Mutating a minibinder against a DUF1843 protein

The target is a DUF1843 domain-containing protein from Methylobacteriaceae.

Target sequence: MRGYEGNAQVMADVATVIEQAQREGRDLATALRIARVTLAYVSGPEPEPDQARALEALDQQLRALSD

Starting minibinder: SPRTPEEAARAAEREKERLSARVERELGPDAAETVERIASRLVSDPRQRTELIIKADRVVLEGGVTTPSLIEAILRLIARSVPLKAARAA

Predicted complex (target, then binder):
């Protein structure tokens, strides 16, 4: 992970998962959950700060959809 | 917890077998084959490939993912984000 540590690549890969899920007809909440689970597995037990922020942003978006 | 590389490799193979059997049963044989095919294309090292498949199987099971394009996007995110020789993950 450290050889590439740009927040931009993490967000681009996450966005690609979200976009592909939506293209197959999944609602936004499901697409966000798929991306979140994937990011959690790649981040491991001690996420880097950028990964932790991305996980929190996904959680916040999921909460907003529950409202 | 496994202490030797051999014990770790055997445990990972068993976990992969359990998860891939679940993928095949719950999502169909095509999804399981797609995960393995794309993982083999992205990673040549057998141990790293097994770890990639384990993570991908868990994601596709949790998300109910069967579409090859989405499976590939998931696998690329996992493979690109984890430096596999890097003790960062393992």
């Amino acid at each position: 992970m450290r050889g590439y540590e740009g927040n931009a690549q993490v967000m681009a890969d996450v966005a690609t998962v979200i976009e592909q899920a939506q293209r197959e007809g999944r609602d936004l909440a499901t697409a966000l959950r798929i991306a979140r689970v994937t990011l959690a597995y790649v981040s491991g037990p001690e996420p880097e700060p950028d990964q932790a922020r991305a996980l929190e942003a996904l959680d916040q978006q999921l909460r907003a959809l529950s409202d | 917890s496994p202490r030797t590389p051999e014990e770790a490799a055997r445990a990972a193979e068993r976990e992969k077998e359990r998860l891939s059997a679940r993928v095949e049963r719950e999502l169909g044989p095509d999804a399981a084959e797609t995960v393995e095919r794309i993982a083999s294309r992205l990673v040549s090292d057998p141990r790293q490939r097994t770890e990639l498949i384990i993570k991908a199987d868990r994601v596709v099971l949790e998300g109910g993912v069967t579409t090859p394009s989405l499976i590939e996007a998931i696998l690329r995110l996992i493979a690109r984000s984890v430096p596999l020789k890097a003790a960062r993950a393992a």

All structures and effects on binding described here come from computation, not from experiment.

The first variant is L70->I, in the binder's fourth helix, where leucine nestles among the target's V17, Q20, A21 and E24. Predicted binding is sharply reduced. No reliable bound arrangement emerges, perhaps because isoleucine branches closer to the backbone and fits this site poorly despite its equal size.

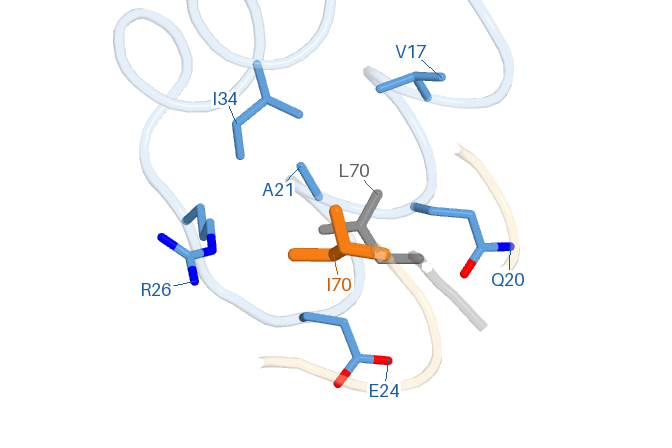
L70->I near target V17, Q20, A21 and E24, with the old side chain gray, the new one orange and target residues blue. Throughout, dashed lines are the polar contacts of just the one model drawn; the text follows the consensus of the predictions, so the two can differ.

L70->V puts a smaller hydrophobic side chain in place of the same leucine. It scores far below the starting design, and again the binder cannot be placed with confidence. Valine shares isoleucine's early branch, which suggests that leucine's shape matters here. L70 stays.

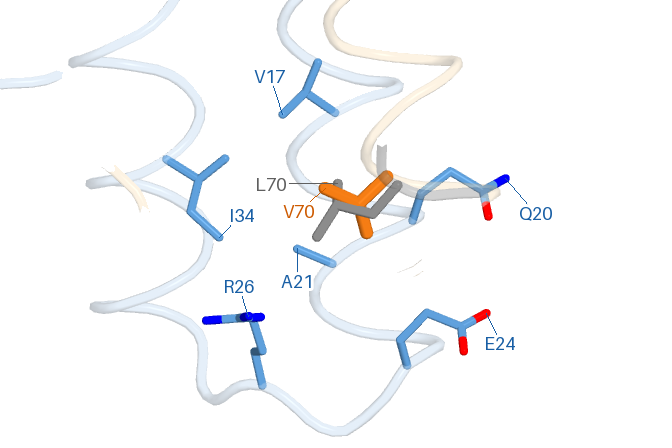
L70->V near target V17, Q20, A21 and E24.

Next door, S69->G removes a side chain that only grazes target Q20. The modelled interface improves greatly, making this the best design so far. Glycine brushes target Q20 and E24, while farther away binder K85 gains a hydrogen bond to the backbone of target S43, and binder R88 meets target E48. The binder may settle differently, but the local contacts do not explain the gain.

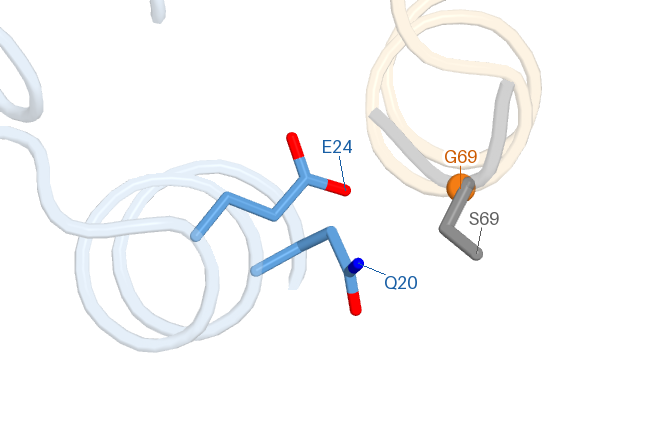
S69->G beside target Q20 and E24.

L77->M changes a fourth-helix leucine that lies against target D13, V14, V17 and T38. The variant is predicted to bind better, and the mutation is kept. Methionine trades target V17 for L39 and holds the other contacts, so its longer, flexible chain may reach more comfortably between the target's helices.

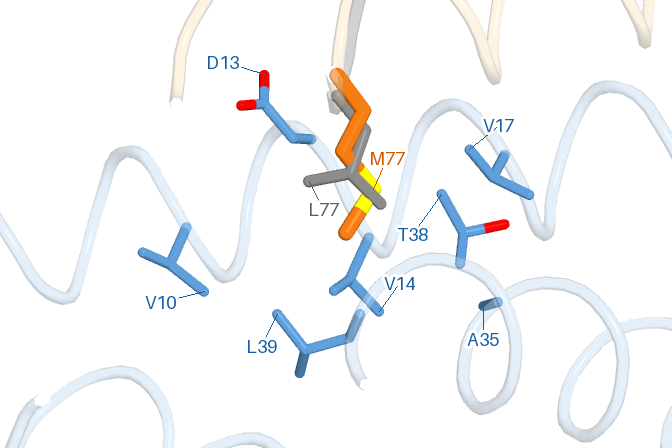
L77->M among target D13, V14, V17, T38 and L39.

I53->L + A73->K pairs a third-helix position that has no lasting target contact with a fourth-helix alanine resting on target V17. Predicted binding is improved, and both mutations carry forward. Binder L53 still has no regular partner, while K73 lies along target T16 and Q20. Binder M77 and S81 lose touch with target V14 and V42, respectively. This variant alone cannot tell which mutation helps.

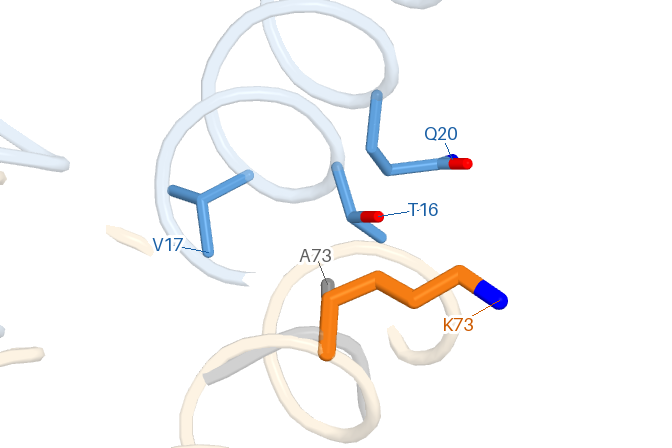
A73->K beside target T16, V17 and Q20.

In K55->R + V65->L, the third-helix lysine skims target Y41 and V42, and the loop valine leans on target I34. The modelled interface deteriorates badly. Binder R55 finds no stable contact, while L65 still meets I34. Binder I74 and V82 pick up target T38 and V42, but binder V59 loses target V37. A larger side chain at either site may shift the packing, and neither is kept.

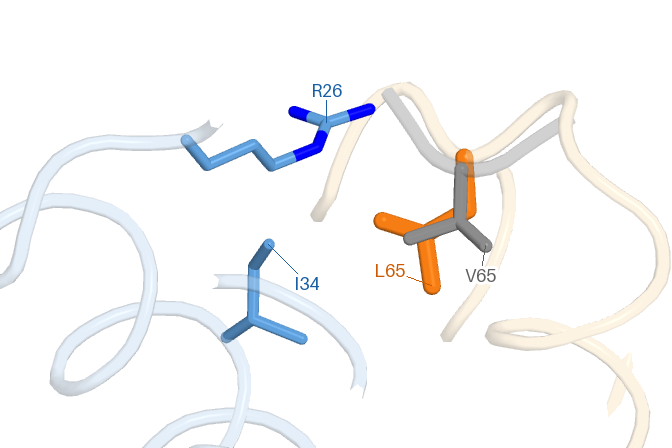
V65->L near target R26 and I34.

K73->A restores the original alanine, removing the lysine that touches target T16 and Q20. The mutation is predicted to be neutral, and the best design so far retains K73. Alanine returns to target V17, while binder I74 and R80 add packing against target I34 and D13. Lysine thus looks dispensable, hinting that I53->L contributed to the earlier gain in a way the contacts do not show.

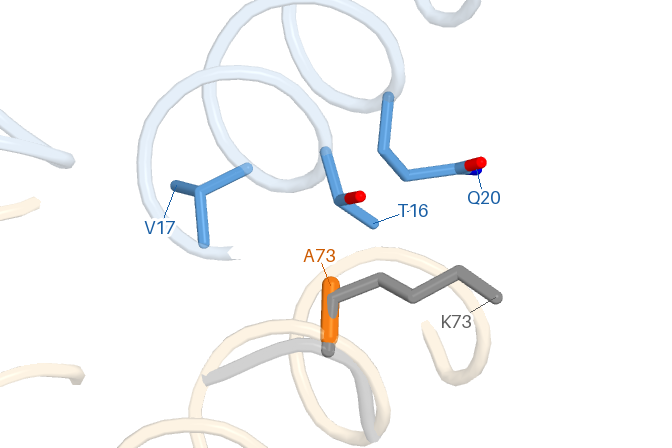
K73->A beside target T16, V17 and Q20.

K55->W + V65->D replaces the lysine at the edge of target Y41 and V42 and the valine against target I34. This variant is predicted to bind far worse, with no convincing complex. A negative charge beside isoleucine could be costly, as could tryptophan's bulk, but the two effects cannot be separated.

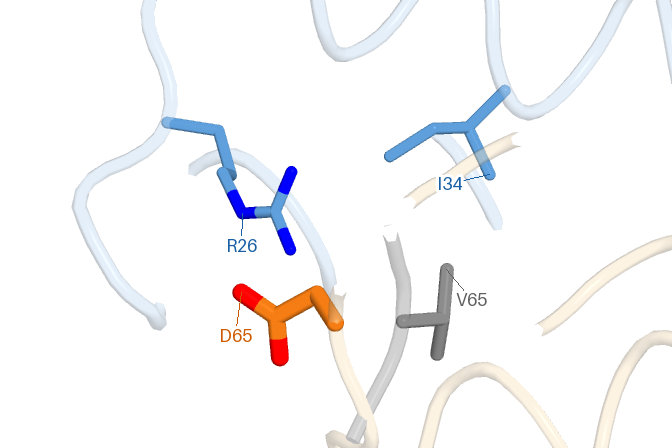
V65->D near target R26 and I34, with the variant overlaid on the earlier design's pose.

R58->I + K73->Q alters a third-helix arginine lying against target Y41 and the lysine along target T16 and Q20. It scores below the best design so far. Both new residues keep those partners, and binder I74 gains target I34. Since position 73 tolerates alanine, suspicion falls on the loss of arginine's long, charged side chain beside the aromatic ring, though that change is not tested alone.

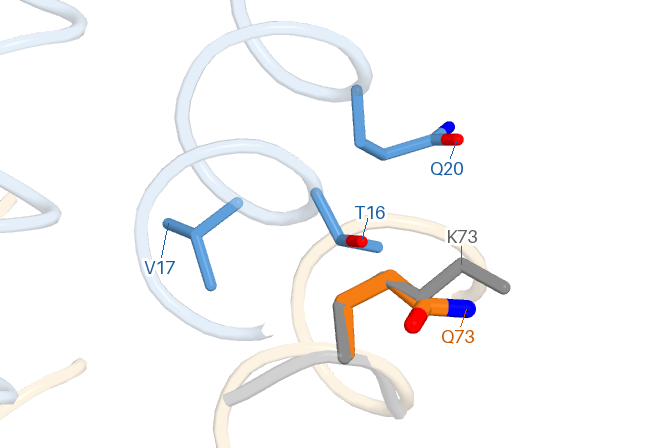
K73->Q beside target T16, V17 and Q20.

A31->V + M77->P changes a second-helix alanine with no regular target partner and the methionine touching target D13, T38 and L39. Predicted binding is reduced. Binder V31 remains out of steady contact, and proline keeps only D13. Nearby packing rearranges, and binder L70 loses its backbone hydrogen bond to target E24. Proline, short and disruptive to helices, is the likelier cause, although the pairing leaves this open.

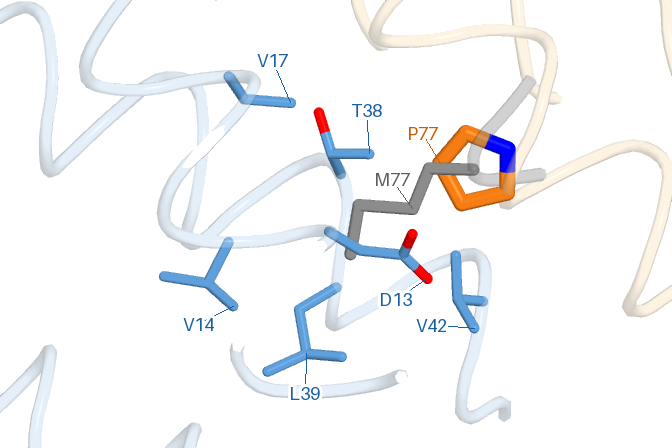
M77->P among target D13, V14, T38 and L39.

G63->E adds a side chain at the end of the third helix, where glycine makes a backbone hydrogen bond to target R26. Predicted binding is essentially unchanged, so glycine stays. Glutamate forms a salt bridge with target R33 and also lies against I34 and V37, and the binder's fourth helix gains some packing. However, binder positions 63 and 64 both lose their bonds to R26, plausibly cancelling the gains.

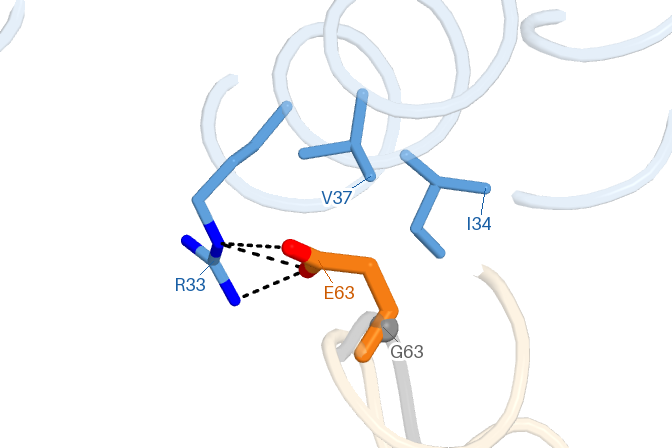
G63->E near target R33, I34 and V37.

E62->M + K85->F replaces a third-helix glutamate that touches target V37 and hydrogen-bonds to Y41, along with a fourth-helix lysine that by now has no persistent contact. The pair is predicted to be strongly deleterious. Methionine keeps V37 without the hydrogen bond, and phenylalanine finds no steady partner. Binder V59 loses target V37, though binder I74 and I78 gain packing. The missing bond may matter, but either mutation could contribute.

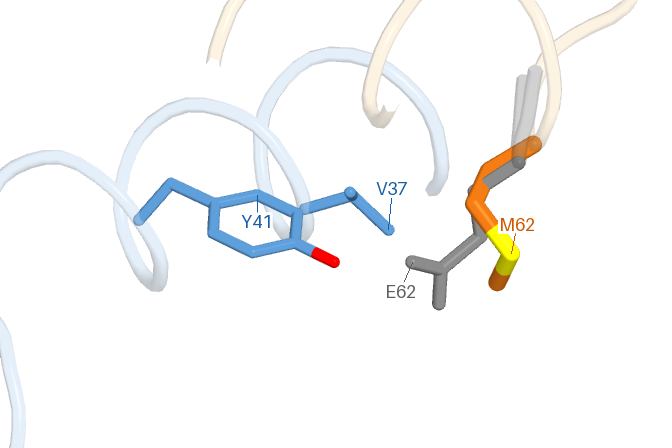
E62->M beside target V37 and Y41.

S81->I enlarges a fourth-helix serine that only just reaches target V42. The modelled interface deteriorates. Isoleucine contacts target V10 and V42, and binder M77 regains target V14, so lost contacts are not the explanation. The branched side chain may be awkward to accommodate here.

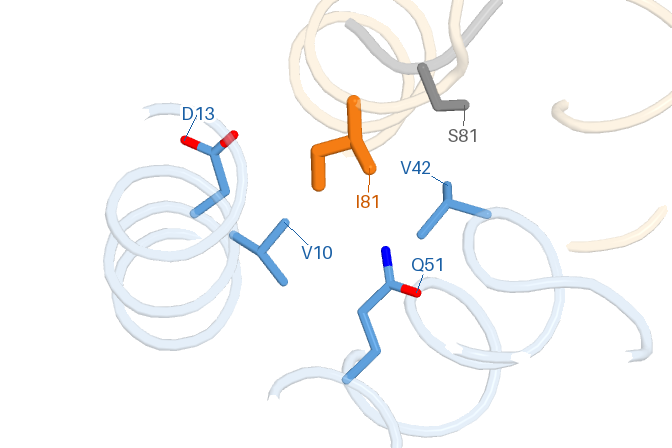
S81->I near target V10, D13, V42 and Q51.

E62->V changes only the glutamate that meets target V37 and bonds to Y41. The variant is predicted to bind worse. Valine preserves the V37 contact, and binder I74 and S81 gain target I34 and V42, but the hydrogen bond is gone. Both hydrophobic replacements lack this bond, supporting the idea that the tyrosine's hydroxyl favors a polar partner.

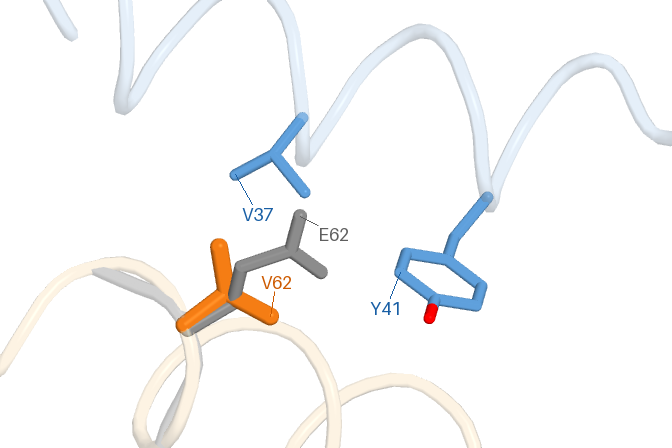
E62->V beside target V37 and Y41.

G69->S returns serine to the spot where glycine lightly brushes target Q20 and E24. It is predicted to be neutral, and G69 is retained. Serine rests against Q20, while binder L70 loses its backbone hydrogen bond to E24. Glycine's large earlier advantage does not reappear, so it may depend on the surrounding sequence.

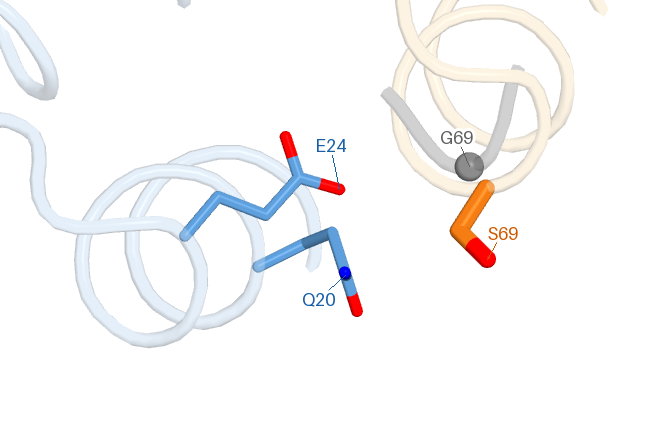
G69->S beside target Q20 and E24.

I74->K swaps out a fourth-helix isoleucine that sits against target V17. It scores far below the best design so far, and no dependable binding pose is found. Lysine would probably bury a charge in a largely hydrophobic patch with nothing to balance it.

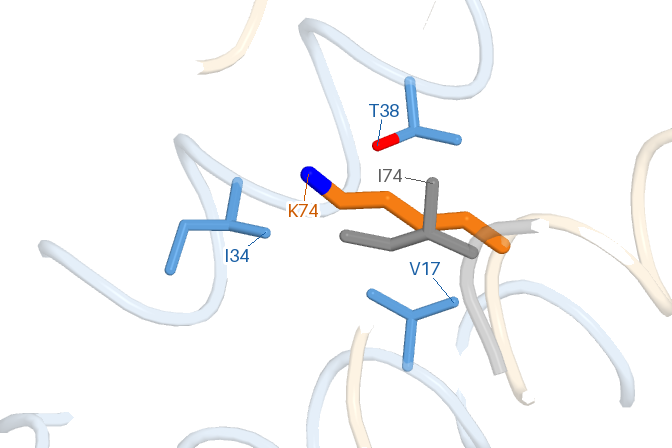
I74->K among target V17, I34 and T38.

G63->D puts aspartate in place of the glycine whose backbone bonds to target R26. Predicted binding is reduced. That bond survives, aspartate touches target I34 and V37, and binder I74 also reaches I34. Unlike the longer glutamate, aspartate forms no salt bridge with target R33, which may leave its charge uncompensated beside hydrophobic residues.

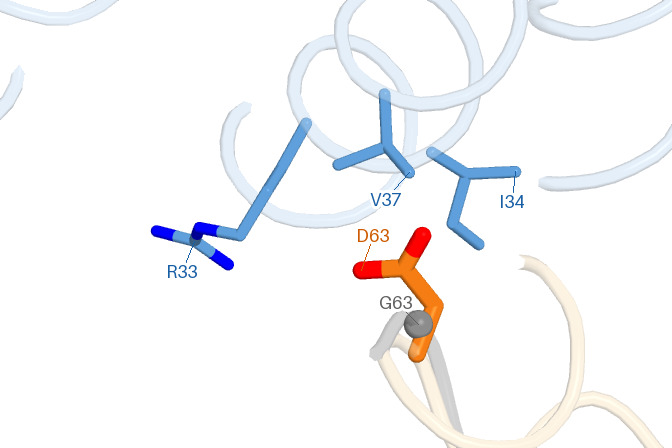
G63->D near target R33, I34 and V37.

The best design overall carries I53->L + S69->G + A73->K + L77->M. It is predicted to bind far better than the start, with a confidently modelled interface.

Final sequence: SPRTPEEAARAAEREKERLSARVERELGPDAAETVERIASRLVSDPRQRTELLIKADRVVLEGGVTTPGLIEKILRMIARSVPLKAARAA

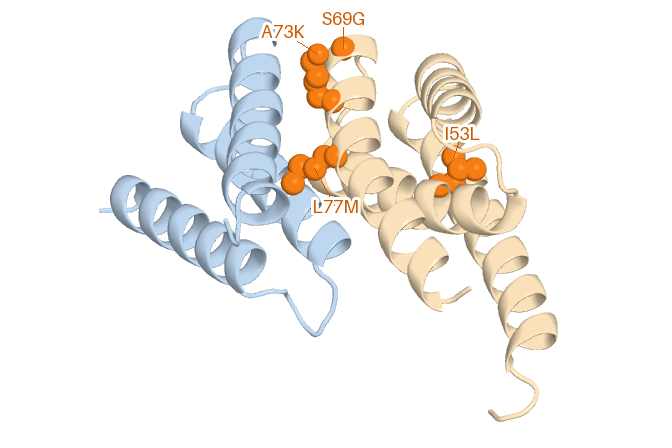
The final complex, with the target pale blue, the binder pale orange and side chains that differ from the start as orange spheres.

Against this target, the predictions favor well-fitted hydrophobic side chains along the binder's fourth helix: leucine at 70 against target Q20 and A21, isoleucine at 74 against target V17, and methionine at 77 reaching target D13, T38 and L39. Binder V59, V65 and I78 extend that packing across target I34, V37, T38, Y41 and V42.

Around this core, the models favor a hydrogen-bonding glutamate at 62 and probably arginine at 58, both beside target Y41. The backbone at binder G63 and G64 bonds to target R26, while the untested binder T67 and R80 pair with target E24 and D13. There is some freedom in the final design, which accepts glycine or glutamate at 63, glycine or serine at 69, and lysine or alanine at 73.

The predictions argue against isoleucine or valine at 70, lysine at 74, valine at 62, aspartate at 63 and isoleucine at 81. Proline at 77 and the replacements at 55 and 65 also look risky, though they appear only in paired mutations. Extra contacts alone often bring no predicted benefit here, and side-chain shape and well-matched polar groups seem to count for more.